The target is a bacterial Pleckstrin homology domain-containing protein from Bacillales, shown here as a sequence that may represent just one domain of it.

Target sequence: MGRSVHFGKTDFTLRLTGLHTLLALKNTITIPYQSIKHVEVGSFVPPTWMLRMPGTSFGPLNIYEGSFQHRNEWYFLSFAQTDSLLILEVEGHAKYQHVIVQLENPTEVAATLRKYLRDQKAP

The starting design is an 89-residue helical minibinder.

Starting sequence: DEEFEREFREEIMRQLRFNFRLMIRILAESEDGEEAAEAMEAARELYQRLRARMAQEMSLEELRQAAREAEELQRHIIRERRRLRHHHQ

Predicted starting complex, target first:
């Protein structure tokens, strides 16, 4: 139970279920492939400014769920670890410029996503 | 298909290179090189096994297993980095 992805014809969808939906106050995020400018599987340590936002810190569990803002950029965070995260940089999306999510198979998802991004460049 | 499997291999190799560079950074930033090398010993061994396995022909299921191991390797390295930093606080 948790987080899943769907590869649509023109967009990538992240779906949250269970407790993640409650904590994030959101159950889906859909991003057009054309808006995805960078895909990475790596580590992310939330900056100090994210730790000072009311209602976003969950103590020593390192849980981050929901929407965060820094320097006029919106981040969607959904993770409970700082490693092996799917990291997306997005331009032109309605709200988010960064999407950082923990998945069970982030390497395979990243590889699949890169394939779909290349396919979108074909005539 | 072959294109996806090639991309998947490339993604696993990206993660292994990242993990290797992370281990080097930890060793360089450590005040006690012997402690850091000891902490990285298991990670170094796993990295070497995975790198050698990636040079071989692999099925899709073997690629999935290698990916899981590369992900666990990174988790281990980051735990050891945190432990080393906590020890020196």
């Amino acid at each position: 139970m948790g987080r899943s992805v769907h590869f649509g014809k023109t967009d990538f969808t992240l779906r949250l279920t269970g407790l993640h939906t409650l904590l994030a106050l959101k159950n889906t995020i859909t991003i057009p492939y054309q808006s995805i400018k960078h895909v990475e599987v790596g580590s992310f340590v939330p900056p100090t400014w994210m730790l000072r936002m009311p209602g976003t810190s969950f103590g020593p569990l390192n849980i981050y769920e929901g929407s965060f803002q820094h320097r006029n950029e919106w981040y969607f965070l959904s993770f409970a670890q700082t490693d092996s995260l799917l990291i997306l940089e997005v331009e032109g999306h309605a709200k988010y410029q960064h999407v950082i999510v923990q998945l069970e198979n982030p390497t395979e998802v990243a590889a699949t996503l890169r394939k779909y991004l290349r396919d979108q460049k074909a005539p | 298909d072959e294109e996806f499997e090639r991309e998947f291999r490339e993604e696993i190799m990206r993660q292994l290179r990242f993990n290797f560079r992370l281990m080097i950074r930890i060793l360089a930033e450590s005040e006690d090189g012997e402690e850091a090398a000891e902490a990285m010993e298991a990670a170094r061994e796993l990295y070497q096994r995975l790198r050698a396995r990636m040079a071989q022909e692999m099925s899709l299921e073997e690629l999935r297993q290698a990916a899981r191991e590369a992900e666990e390797l990174q988790r281990h390295i980051i735990r050891e980095r945190r432990r080393l930093r906590h020890h020196h606080q």

The site on the target combines a helical stretch from Pro106 to Asp119, a strand from Glu40 to Gly42 leading into Ser43, and a loop from Gln81 to Ser84. The binder faces it with its first and third helices.

All structures and binding effects described here are computed estimates, which only experiments could confirm. Each variant is made from, and compared with, the best design so far, called the template.

## Variant 1: R6Q

R6Q is superior to the starting design by the score and becomes the template. Position 6, in the binder's first helix, makes no lasting contact with the target as either arginine or glutamine. Shedding a positive charge may help near the target's basic residues, but no direct interaction explains the gain.

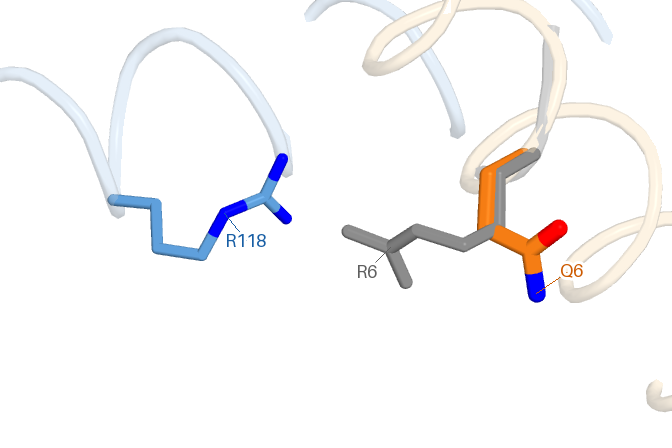
R6Q is shown with the target's Arg118, with the old side chain in gray, the new one in orange and target residues in blue. These views use one predicted model apiece and draw its polar contacts as dashes; the text follows the consensus of the predictions, so the two can differ.

## Variant 2: F8L and Q74R

Together, F8L and Q74R are inferior by the score, and neither is kept. Leu8 covers the same target residues as Phe8: Thr107, Glu108 and Ala111. In the third helix, Arg74 trades glutamine's hydrogen bond to the target's Ser84 backbone for one to the Val41 backbone, and leaves Gly42 and Asp83. The binder's Glu71 also lets go of Ser84. A looser hold on this loop may be the cost, although the smaller leucine could contribute.

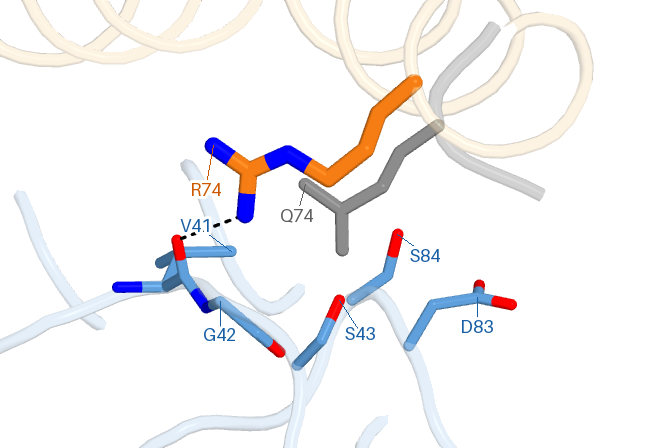
Q74R is shown with the target's Val41, Gly42, Asp83 and Ser84.

## Variant 3: Q15L

By the score, Q15L is superior, and it is carried forward. Gln15, in the first helix, lies against the target's Val41 and hydrogen-bonds to Thr107. Leucine gives up the bond but keeps the Val41 contact, suggesting that a nonpolar partner for the valine is worth more here.

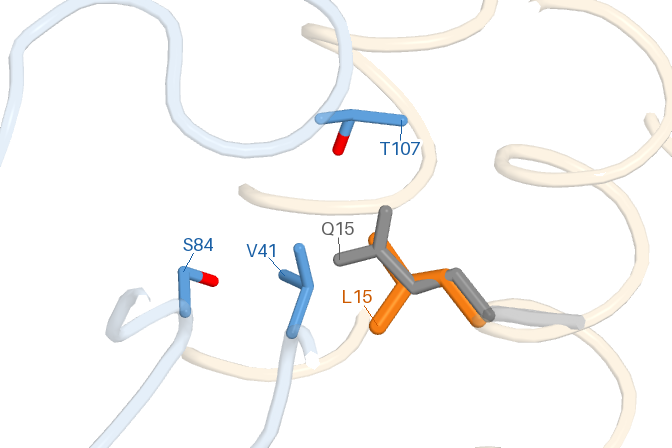
Q15L is shown with the target's Val41, Ser84 and Thr107.

## Variant 4: R75N and I78K

The pairing of R75N with I78K is far inferior by the score and is dropped. The salt bridge to the target's Asp83 passes from Arg75 to Lys78, which also hydrogen-bonds to Ser43, while Asn75 bonds to Ser84. Meanwhile, the binder's Leu15 loses Val41 and its Glu71 loses Ser84. The new polar links apparently do not repay the disturbance, though the two changes cannot be judged separately.

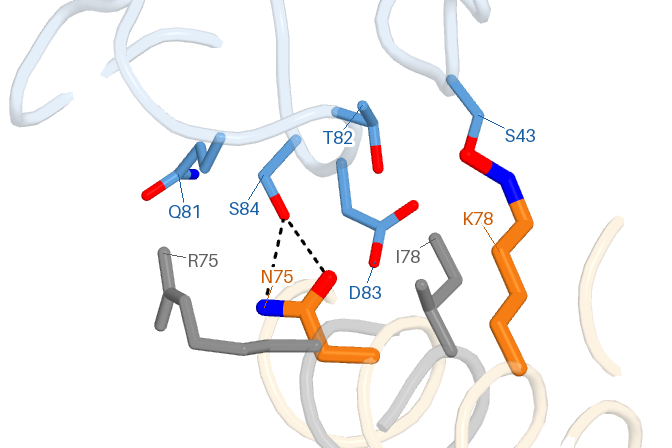
I78K and R75N are shown with the target's Ser43, Asp83 and Ser84.

## Variant 5: E7R

E7R proves far inferior by the score, so the template stands. The binder's Glu7 rests on the target's Ala111 and Arg114 and forms a salt bridge with Arg118. Arginine loses these contacts and sets a positive charge beside Arg118. Attraction turned into repulsion is the likely cause.

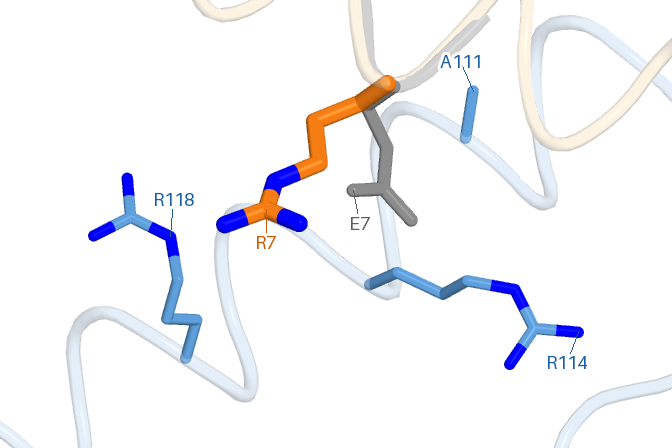
E7R is shown with the target's Ala111, Arg114 and Arg118.

## Variant 6: E3V and F8D

With E3V and F8D, the design is far inferior by the score and is set aside. No reliable binding arrangement is predicted. In the template, Glu3 only grazes the target's Arg118, whereas Phe8 covers Thr107, Glu108 and Ala111. Replacing that ring with a carboxylate beside Glu108 is the more plausible cause, but it is not tested alone.

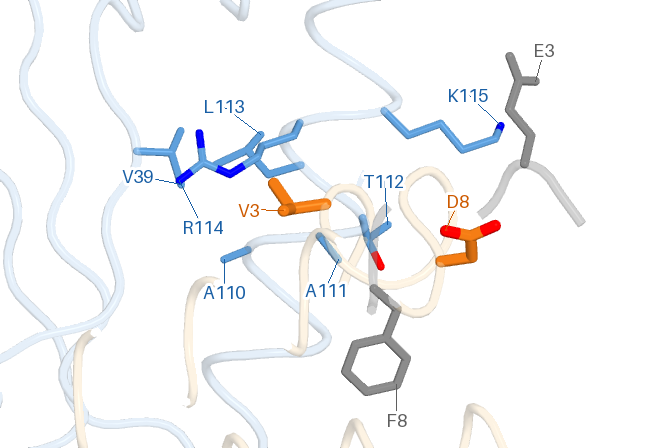
F8D and E3V are shown near the target's Ala111, Arg114 and Lys115, with the variant laid onto the template's pose.

## Variant 7: F18Y

F18Y yields a design that is superior by the score and takes over as the template. Phe18, in the first helix, hardly reaches the target's Glu40 and Ser43. Tyrosine settles against Glu40 and Gly42 and hydrogen-bonds to both the backbone and side chain of Ser43. The added hydroxyl seems to give the ring an anchor on this polar edge.

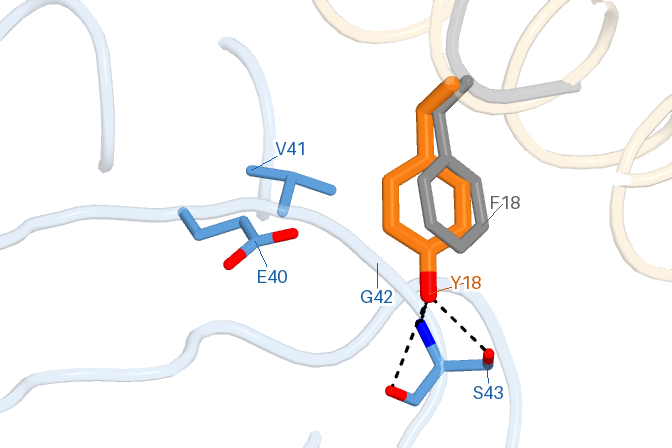
F18Y is shown with the target's Glu40, Gly42 and Ser43.

## Variant 8: R64Q and E71I

Combining R64Q and E71I is far inferior by the score, and both are discarded. The model finds no convincing placement for the binder. The template's Arg64 forms a salt bridge with the target's Glu108, while its Glu71 touches Pro106 and hydrogen-bonds to Ser84 and Thr107, linking loop and helix. Glutamine lacks the charge and isoleucine has no polar side chain, so either loss could matter.

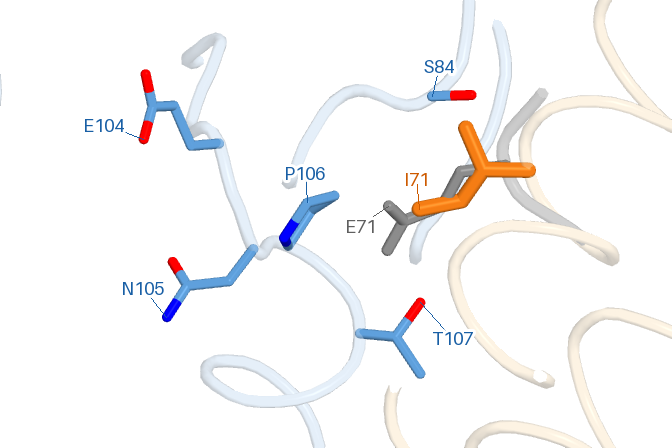
E71I is shown with the target's Ser84, Pro106 and Thr107.

## Variant 9: Q74N and I78V

Q74N with I78V is superior by the score, and both enter the template. Each shortens a third-helix side chain. Asn74 keeps the hydrogen bond to the target's Ser84 backbone while withdrawing from Gly42 and Asp83, and Val78 still touches Asp83. Smaller residues may fit the loop more comfortably, but no new contact explains the gain, and neither change can be credited alone.

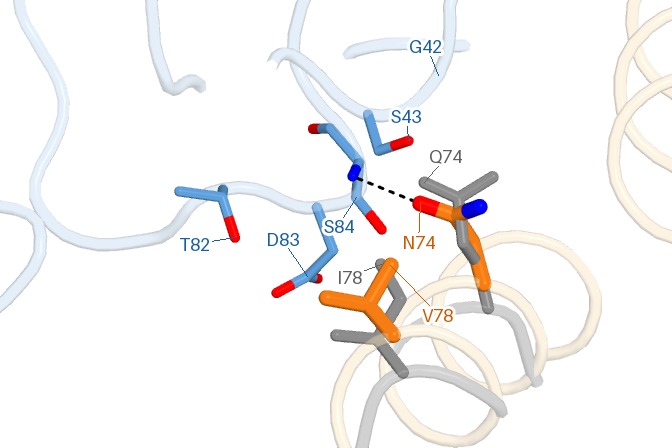
Q74N and I78V are shown with the target's Gly42, Asp83 and Ser84.

## Variant 10: F4L

The score puts F4L about level with the template, which retains Phe4. Near the start of the first helix, this ring lies on the target's Ala111, Thr112 and Lys115. Leucine keeps the latter two contacts, so a sizeable nonpolar side chain appears sufficient.

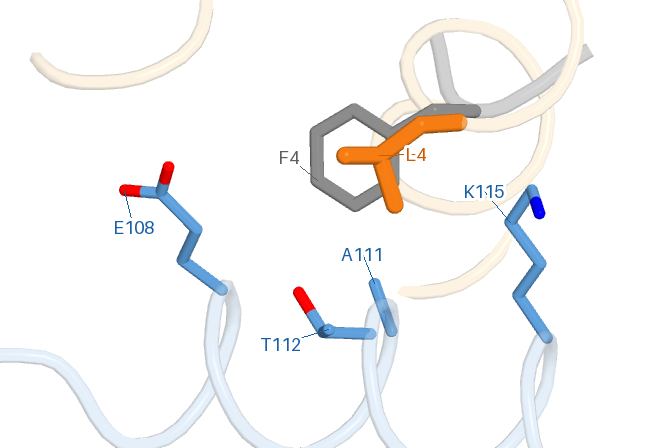
F4L is shown with the target's Ala111, Thr112 and Lys115.

## Variant 11: E11D

E11D is far inferior by the score and is not adopted. The binder's Glu11 spans the target's Thr107, Ala110, Ala111 and Arg114, forming a salt bridge with the last. Aspartate keeps the bridge and loses only the Thr107 contact. Its shorter reach and weaker preference for helices may both count, since the contacts alone hardly explain so large a drop.

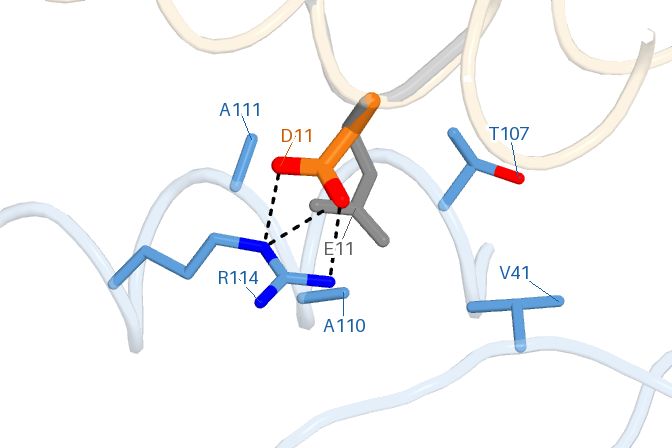
E11D is shown with the target's Thr107, Ala110, Ala111 and Arg114.

## Variant 12: Y18Q

Y18Q is roughly equivalent by the score, and Tyr18 stays. Glutamine gives up the target's Gly42 and Ser43 but still touches Glu40 and now hydrogen-bonds to it. Taken with F18Y, this suggests that the position benefits from a hydrogen bond to this edge, with some freedom in the partner.

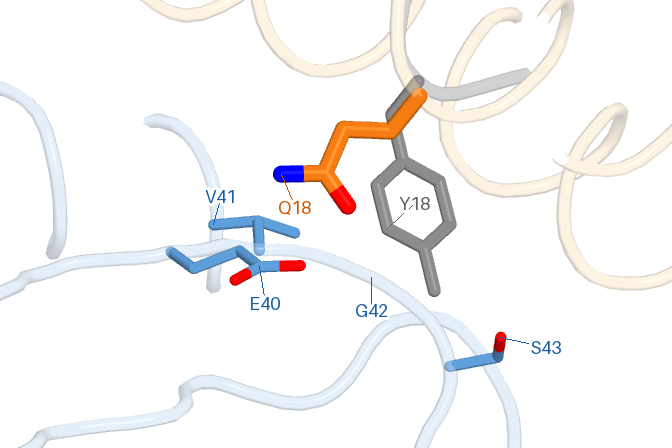
Y18Q is shown with the target's Glu40, Gly42 and Ser43.

## Variant 13: A67F

By the score, A67F is far inferior, leaving the template unchanged. The predicted complex becomes too uncertain to interpret. Ala67, in the third helix, sits directly against the target's Thr107, where there is probably no room for an aromatic ring.

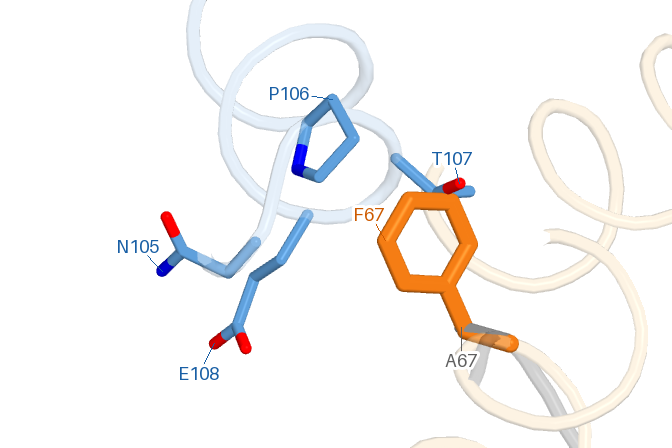
A67F is shown with the target's Pro106, Thr107 and Glu108, with the variant laid onto the template's pose.

## Variant 14: A67M and R75E

A67M together with R75E comes out far inferior by the score and is not retained. No dependable binding geometry emerges. Methionine again adds bulk where the binder meets the target's Thr107, and Glu75 replaces the arginine that paired with the target's Asp83 with a like charge. Crowding, repulsion or both could be responsible.

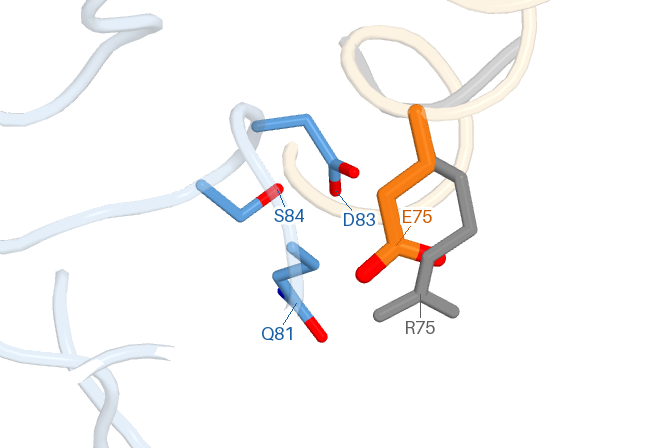
R75E is shown with the target's Gln81, Asp83 and Ser84, with the variant laid onto the template's pose.

## Variant 15: A42E

A42E leaves the score essentially unchanged and is not carried forward. This position, in the binder's second helix, has no persistent target contact before or after the change, which probably explains why an added charge matters so little.

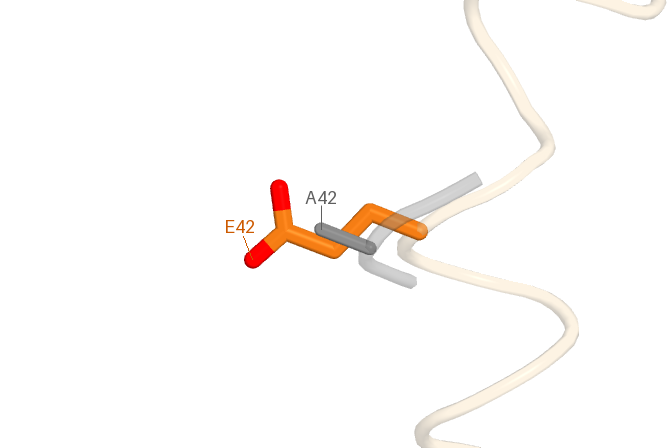
A42E is shown with no target residue close enough to be drawn.

## Variant 16: N74R

The N74R design is far inferior by the score, so Asn74 remains. Arginine loses the hydrogen bond to the target's Ser84 backbone and merely brushes Ser43 and Ser84. The binder's Tyr18 also loses its bonds to Ser43, and its Arg75 loses the salt bridge to Asp83. As in variant 2, the long side chain seems to unsettle neighbouring interactions, and here it is the only change.

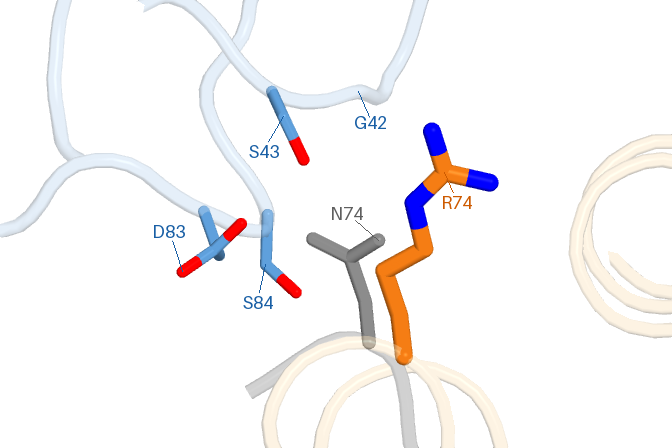
N74R is shown with the target's Ser43, Asp83 and Ser84.

## Variant 17: R14H and E71S

R14H with E71S is far inferior by the score and is rejected. The binder has no trustworthy predicted position. The template's Arg14 lies against the target's Arg114 despite their like charges, so histidine might ease repulsion at the expense of contact. Serine is probably too short to reproduce Glu71's bonds to the target's Thr107. Both variants that replace Glu71 fare badly, although each carries a second change.

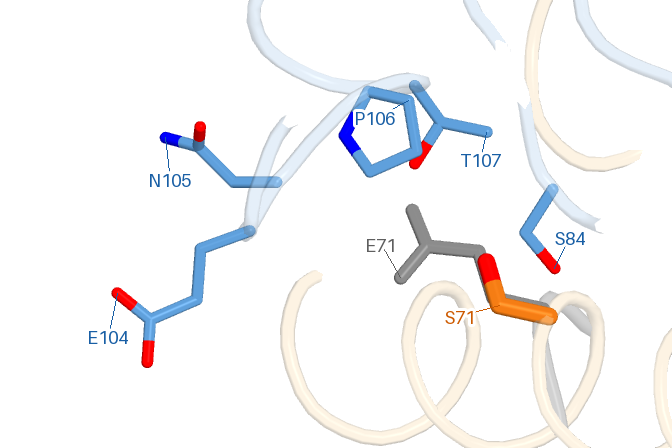
E71S is shown with the target's Ser84, Pro106 and Thr107.

## The final design

The best design is variant 9, carrying R6Q, Q15L, F18Y, Q74N and I78V. It is far superior to the starting design by the score, and its interface is predicted with confidence.

Final sequence: DEEFEQEFREEIMRLLRYNFRLMIRILAESEDGEEAAEAMEAARELYQRLRARMAQEMSLEELRQAAREAEELNRHIVRERRRLRHHHQ

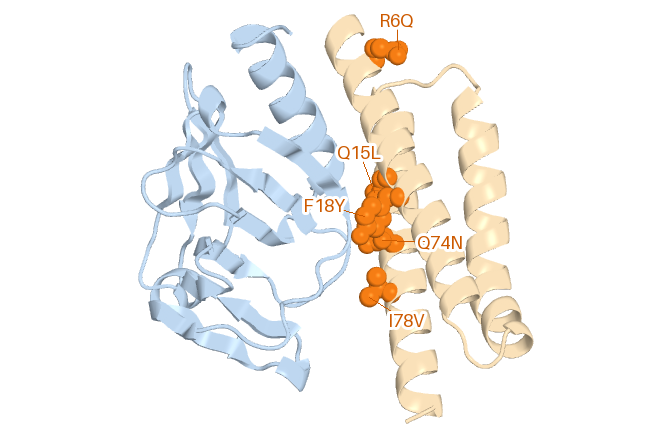
The whole final complex is shown with the target in pale blue, the binder in pale orange and the side chains that differ from the start as orange spheres.

## What the target wants

On the binder's first helix, the predictions favor glutamates at 7 and 11, facing the target's Arg118 and Arg114, with nonpolar residues at 4 and 8 covering the adjacent helical surface. They also favor leucine at 15 against the target's Val41, and a hydrogen-bonding tyrosine or glutamine at 18.

On the third helix, they favor a small residue at 67 against the target's Thr107, and the compact pair Asn74 and Val78 at its Asp83–Ser84 loop. The binder's Arg64, Glu71 and Arg75 supply salt bridges and hydrogen bonds that appear worth keeping, though each was changed only alongside another position.

The predictions argue against a positive charge at 7, a shortened acid at 11, bulk at 67 and arginine at 74, and less conclusively against acids at 8 and 75.